# Swapping residues in a minibinder against polyketide cyclase/dehydrase

The target is a polyketide cyclase/dehydrase, or possibly one domain of it: MREVTVSRVLDASPVVVARWLDPPTIVEAEGSFTVETIDEQGNATVVVASGPGMQLPLRFEERDESIYYTQEGEQGPFSHMETWIDLEDVPSGTRVTIRSSVSLAAPIPFGDRLAAWKRKGELKRALDALVEEFGDVE

The starting minibinder is: QESEEERRLRARRRLFRFLLRWARRRAARLKSRGFSPEAIRAFVREAAAVMAFLMQDSDDDEDFEEILAEIQ

Backbone model:
Amino acid sequence: MREVTVSRVLDASPVVVARWLDPPTIVEAEGSFTVETIDEQGNATVVVASGPGMQLPLRFEERDESIYYTQEGEQGPFSHMETWIDLEDVPSGTRVTIRSSVSLAAPIPFGDRLAAWKRKGELKRALDALVEEFGDVE
Amino acid sequence: QESEEERRLRARRRLFRFLLRWARRRAARLKSRGFSPEAIRAFVREAAAVMAFLMQDSDDDEDFEEILAEIQ
């Protein structure tokens, strides 16, 4: 299991950023999967997305100025994936920090390093989408 | 002269060959250990899906070059 972290400071308030970061927007911004269904279940949202030869069920939970999501079950590319998006109010705007913990679903040599590499690319794409929407600071 | 796109394509082909070699060797090992044809086919299907995910468009990443150096 490996952990990756990416971060950017955006020229927008945490409330504005948090509203933009809804579950289907996050999945589409990551760029690997396409949203197919969204099912709200109380304090959680289940998004099922599709990619080449697989489906990725994701469970999202919103918390105080943070977002948590994880791969549900064994249908996705990971044997384990958890992600935290933290929004910190800073003088210049919002520092968005995305941390993710991953393991690859198949027993490929260097699999967790490959999973971390792919996950980091996905998270960088999500941050790039945020920068395109709001502008960055630094 | 090799462009950045050509370099990325060559790197992806190296990764693909590595993954394919691994999948073939593991399928052969499963067969030699007596796993059923259905179990081996299920492994191949799962491996192919994960390989396709790994081979999707990915950003430039120094970590990727380090991984490629290790897999030779």

All structures and effects described here come from computation, and none has been measured in the lab.

## Trial 1: F18K/V50A

With F18K/V50A, binding is expected to decrease relative to the starting design, which stays as the baseline (the best design so far). In the binder's first helix, F18 rests on target P109, while lysine finds no steady partner. In the second helix, V50 sits against target L104 and A106, while alanine only grazes that area. Binder W22 also loses its hydrogen bond to the target's P107 backbone. Both swaps remove nonpolar contact, so either could be responsible.

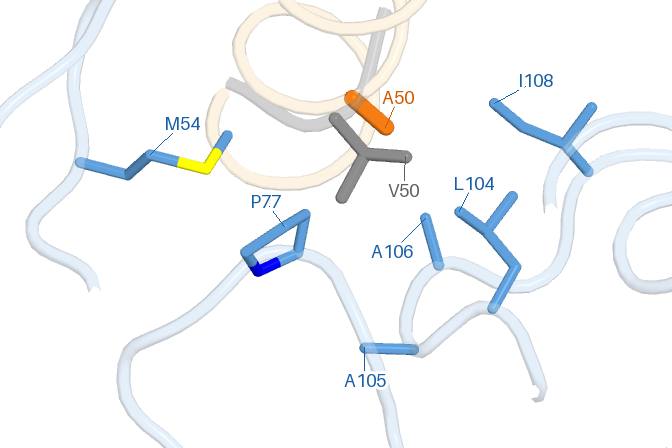
V50A near target M54, L104, A106 and I108, with the old side chain gray, the new one orange and target residues blue. In every panel, a dashed line is a polar contact in that particular model; the text goes by what most predictions agree on, which may be fewer bonds.

## Trial 2: D57E/E70D

My guess from the modelling is that D57E/E70D leaves binding unchanged. Binder loop position 57 only brushes target K118 and R125 with either acid. In the third helix, the shorter D70 keeps both the salt bridge to target R113 and the contact with F110. Charges and partners are preserved, and the baseline stays.

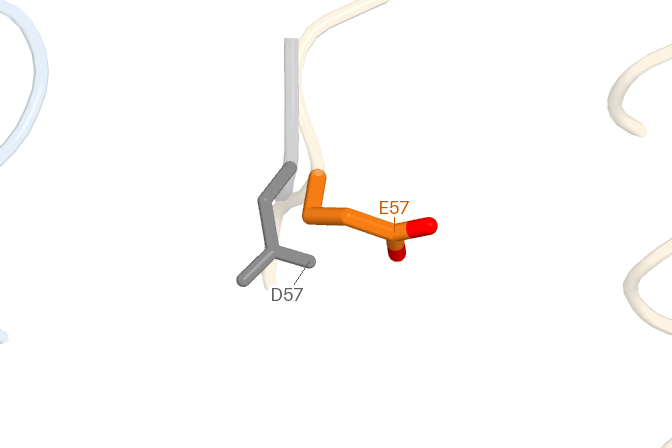
D57E, with no target residue close enough to be drawn.

## Trial 3: V50I/F64L

Against the target, V50I/F64L is predicted to perform better than the baseline, and both swaps carry forward. Isoleucine keeps valine's contacts with target L104 and A106 and adds A105. In the third helix, L64 lies against target W117 as phenylalanine did, and binder Q56 gains a hydrogen bond to target S32. A fuller fit at position 50 is a plausible reason, but neither swap is tested alone.

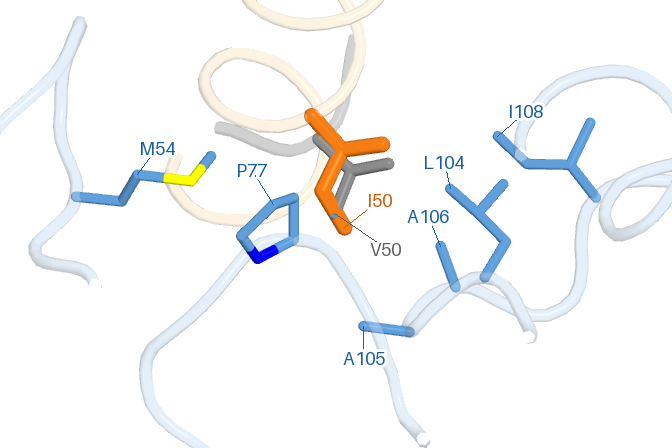
V50I beside target L104, A105 and A106.

## Trial 4: R12M/W22L/E70Y

Once R12M/W22L/E70Y is introduced, binding is expected to fall far below the baseline, so the swaps are discarded. In the first helix, W22 spans the target loop from A106 to P109 and hydrogen-bonds to the P107 backbone. Leucine reaches only I108 and P109 and cannot make that bond. Binder F18 and L19 lose their hold on the same loop.

M12 gains contact with target W117, while Y70 trades the salt bridge to target R113 for packing against R113 and F110. I suspect the loosened grip on the loop matters most.

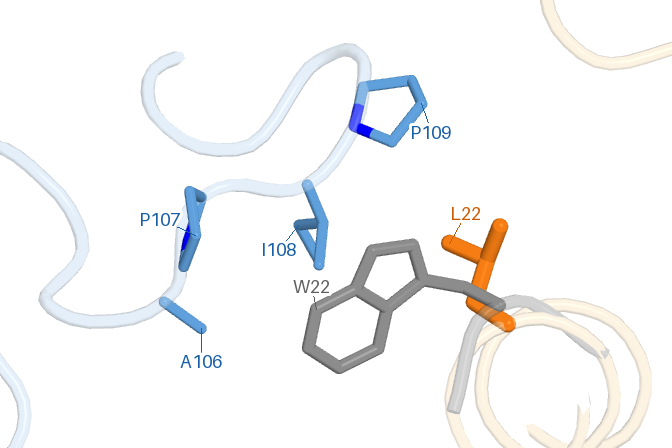
W22L against target A106, P107, I108 and P109.

## Trial 5: R26H/D61N

My reading of the prediction is that R26H/D61N leaves binding about where it is. In the first helix, R26 leans on target P107, which histidine only skims. In the third, D61 hardly reaches target W117, and asparagine has no steady contact. These look like peripheral interactions, and neither swap is kept.

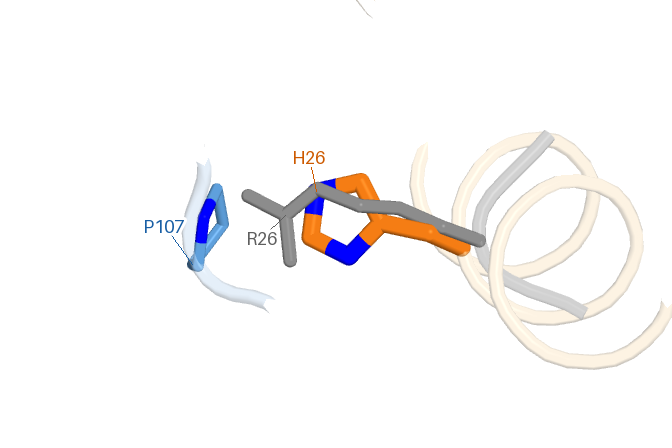
R26H next to target P107.

## Trial 6: F53W/E70L

F53W/E70L is predicted to perform on par with the baseline, which stands. In the second helix, F53 sits among target F33, P77, F78, K118 and E122. Tryptophan keeps these partners, trades target S32 for A115 and adds a hydrogen bond to E122. Meanwhile, L70 packs against target F110 and R113 without the salt bridge, and binder I50 and L54 both lose target L104. Gains and losses may cancel.

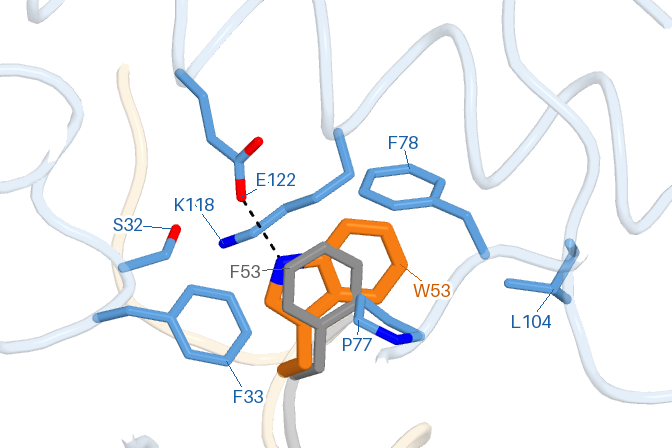
F53W among target F33, P77, F78, K118 and E122.

## Trial 7: F53L/D57T

With F53L/D57T in place, binding is expected to decrease, so the baseline holds. Leucine retains target F33, P77 and K118 but gives up S32, F78 and E122. In the binder's loop, T57 gains hydrogen bonds to target K118 and R125. My inference is that these bonds cannot make up for an underfilled site at position 53.

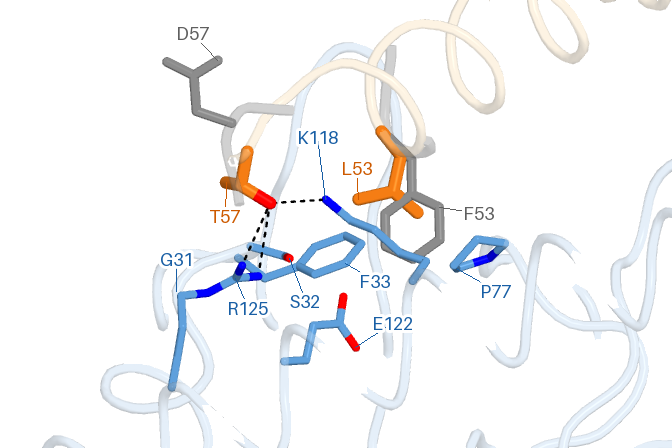
F53L/D57T with target F33, P77, K118, E122 and R125.

## Trial 8: L19M/W22Y

Going by the model, my guess is that L19M/W22Y weakens binding. In the first helix, L19 touches target I108, whereas the more flexible methionine settles on nothing. Y22 preserves the hydrogen bond to target P107 and the packing from P107 to P109, but misses A106. Thinner coverage of this nonpolar loop may be the cost, and both swaps are dropped.

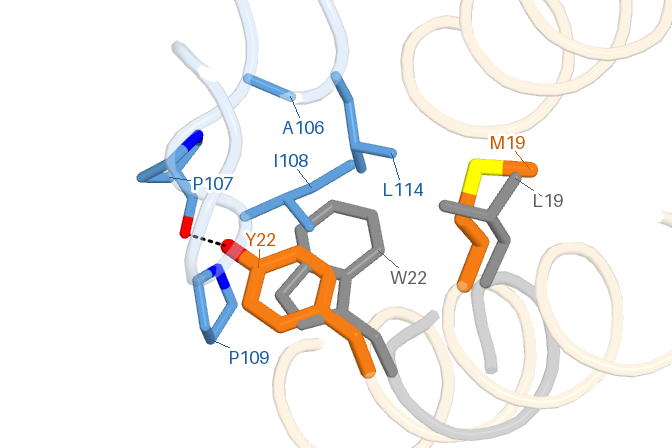
L19M/W22Y along target A106, P107, I108 and P109.

## Trial 9: F53W/S58N/D63E

Against the target, F53W/S58N/D63E is computed to outperform the baseline, and it becomes the new one. W53 again adds contact with target A115 and a hydrogen bond to E122, while binder I50 and L54 again lose target L104. In the binder's loop, S58 only grazes target R125, but asparagine hydrogen-bonds to the target's W117 backbone and nestles against W117 and K118. In the third helix, the longer E63 moves its salt bridge from target K120 to R113 and also touches W117.

Since F53W brings no net gain alongside E70L, I suspect the other two swaps contribute, though none is isolated.

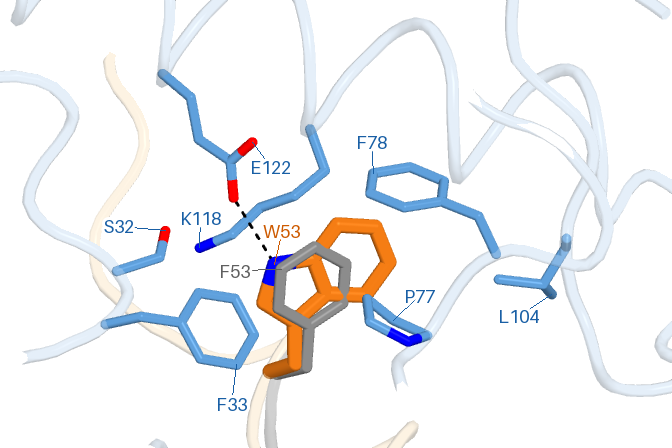
F53W surrounded by target F33, P77, F78, L104, K118 and E122.

## Trial 10: F35A/A49G/E70L

Once F35A/A49G/E70L is considered, binding is expected to stay level with the baseline, which remains in place. Binder loop position 35 has no steady target contact either way. In the second helix, glycine loosens A49's contact with target G53 and M54. L70 stays against target F110 and R113 without a salt bridge, suggesting that this bridge is dispensable.

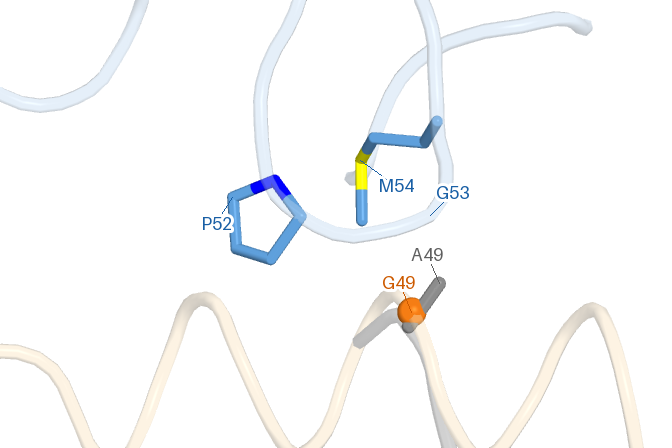
A49G facing target P52, G53 and M54.

## Trial 11: W22F/A48R

My prediction is that W22F/A48R weakens binding, and neither swap is retained. Phenylalanine still covers target P107, I108 and P109, but has no donor for the hydrogen bond to the P107 backbone. Binder I50 also loses target A106. Position 48, in the second helix, has no steady target partner before or after, which makes W22F the likelier cause.

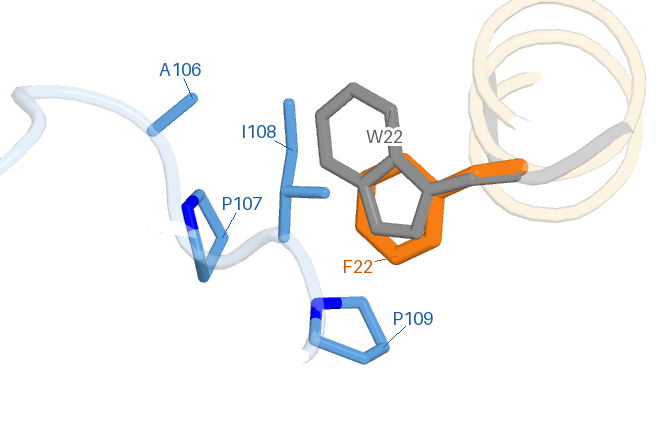
W22F beside target P107, I108 and P109.

## Trial 12: I50L/N58L/D59F

In the model, I50L/N58L/D59F performs worse than the baseline and is set aside. Leucine at 50 shifts from target A106 to P77 and L104. L58 loses asparagine's hydrogen bond and its packing at target W117 and K118. In the same binder loop, F59 removes an acid from near target D128 but makes no steady contact. Relieving that repulsion apparently fails to offset the other changes.

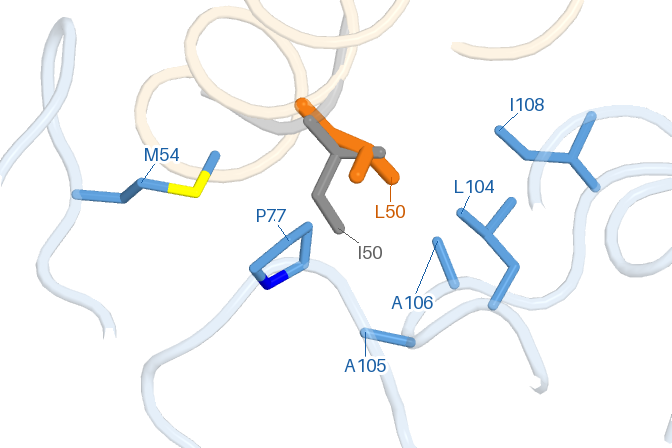
I50L near target P77, L104 and A106.

## Trial 13: W53S/N58Q/L64F

With W53S/N58Q/L64F, binding is expected to drop sharply, leaving the baseline as it is. Serine keeps only target K118 out of tryptophan's broad set of partners. Q58 still lies against target W117 and K118 but lacks the backbone hydrogen bond, and F64 touches W117 as leucine does. Binder W22 also loses its bond to target P107. Emptying the aromatic site at 53 is probably the largest cost.

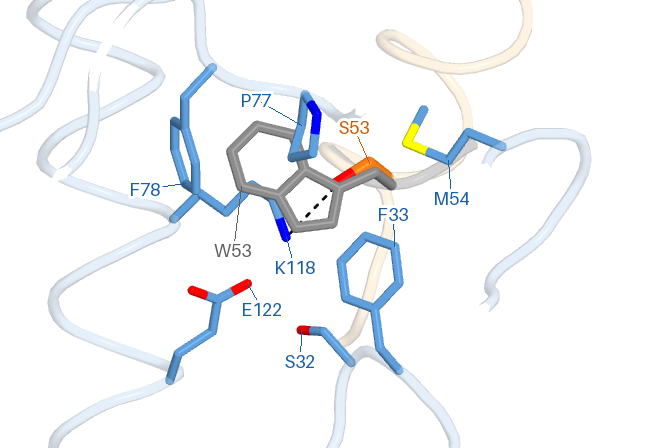
W53S among target F33, P77, F78, K118 and E122.

## Trial 14: L54E/E70K

My guess from the computed result is that L54E/E70K weakens binding, so the baseline stays. In the second helix, E54 still meets target L114, but puts a charge against a nonpolar side chain. K70 keeps target F110 while replacing the salt bridge to R113 with a like charge. Both changes could plausibly hurt, and this trial cannot separate them.

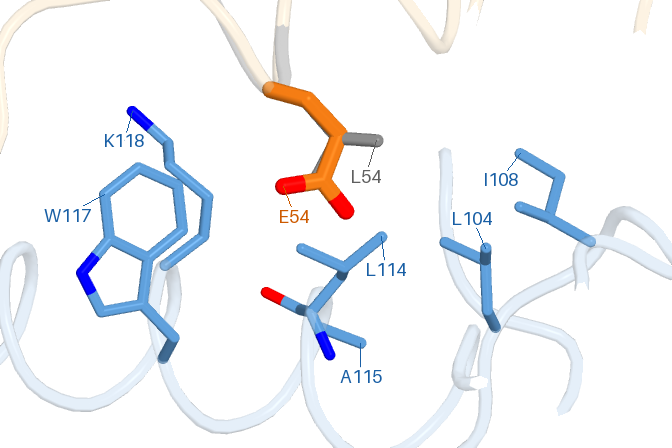
L54E near target L104, I108, L114 and W117.

## Trial 15: L19Y/Q56M

Against the target, L19Y/Q56M is predicted to match the baseline, and it is not adopted. Y19 keeps target I108 and adds A106. In the binder's loop, M56 gives up side-chain hydrogen bonds to target S32 and K118 but packs against S32 and P52. Binder W22 loses its bond to target P107 here too, so added packing may be able to compensate for that bond.

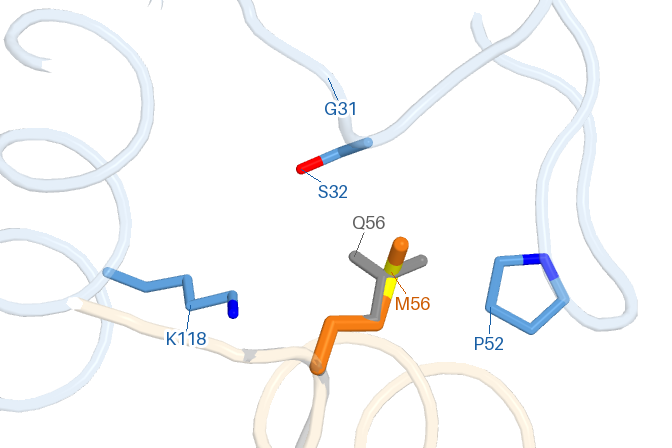
Q56M beside target S32, P52 and K118.

## Trial 16: A49G/W53Y

With A49G/W53Y, binding is expected to hold level, and the baseline is unchanged. G49 again only skims target G53 and M54. Tyrosine misses target A115 but keeps F33, P77, F78 and K118, along with a hydrogen bond to E122. Another large aromatic with a donor seems to serve about as well as tryptophan.

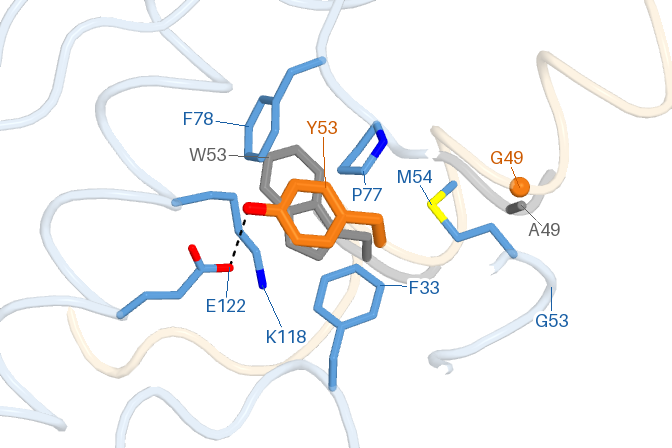
A49G/W53Y with target F33, G53, M54, F78 and E122.

## Trial 17: F18Y/F35A

I expect F18Y/F35A to leave binding unchanged, and neither swap carries forward. Y18 stays on target I108 and exchanges packing against P109 for a hydrogen bond to its backbone, apparently an even trade. Binder position 35 again makes no steady contact.

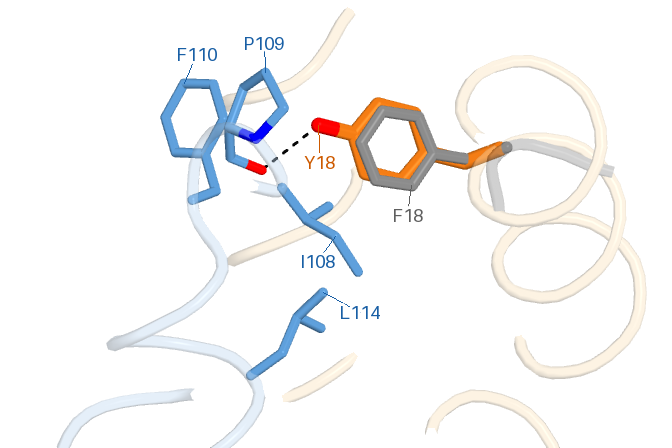
F18Y next to target I108, P109 and F110.

## Trial 18: L54A/L64H

L54A/L64H is predicted to perform far worse than the baseline and is discarded. A54 still touches target L114, and H64 still touches W117, so their own partners do not explain the drop. Elsewhere, binder L15 loses target L114 and W117, and binder F18 loses target I108. A smaller residue at 54 and a more polar one at 64 may unsettle the nonpolar cluster that positions the first helix.

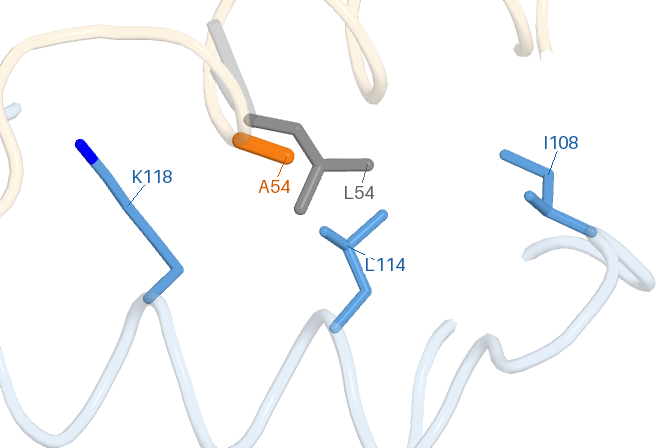
L54A near target I108, L114 and K118.

## The final design and what the target wants

The best design overall comes from trial 9 and carries V50I/F53W/S58N/D63E/F64L. It is predicted to bind better than the start, and its interface is modelled with confidence.

Its sequence is: QESEEERRLRARRRLFRFLLRWARRRAARLKSRGFSPEAIRAFVREAAAIMAWLMQDNDDDEELEEILAEIQ

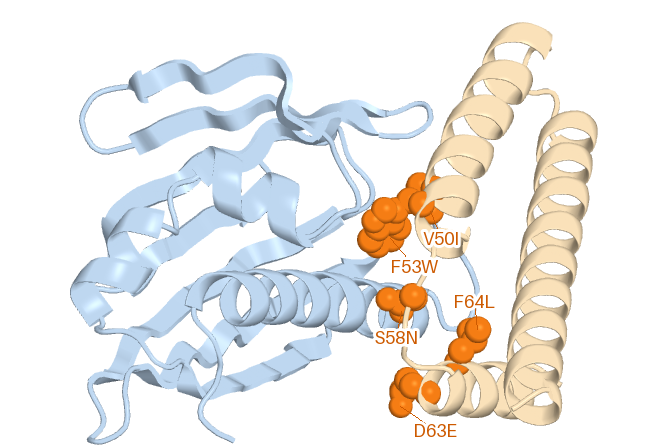
The final complex, with the target pale blue, the binder pale orange and side chains that differ from the start as orange spheres.

Every trial combines swaps, so preferences at single positions are inferences. The predictions favor two aromatic anchors on the binder. W22 covers the target's P107 to P109 loop and bonds to its backbone, supported by F18 and L19, where tyrosine also appears tolerated. Position 53 wants a large aromatic, such as tryptophan or tyrosine, among target F33, P77, F78, K118 and E122.

Around those anchors, the predictions favor binder I50 against target A106, and leucines at 54 and 64 against target L114 and W117. They also favor binder N58 bonding to the target's W117 backbone and binder E63 pairing with target R113. Binder L15, I67 and I71 add nonpolar contact but are never varied, while positions 26, 35, 49 and 61 tolerate the swaps tried.

The changes to avoid, going by these predictions, are a smaller residue at 22, a nonaromatic one at 53, lysine at 18 or 70, and shrinking or adding polarity to the nonpolar residues at 50, 54 and 64.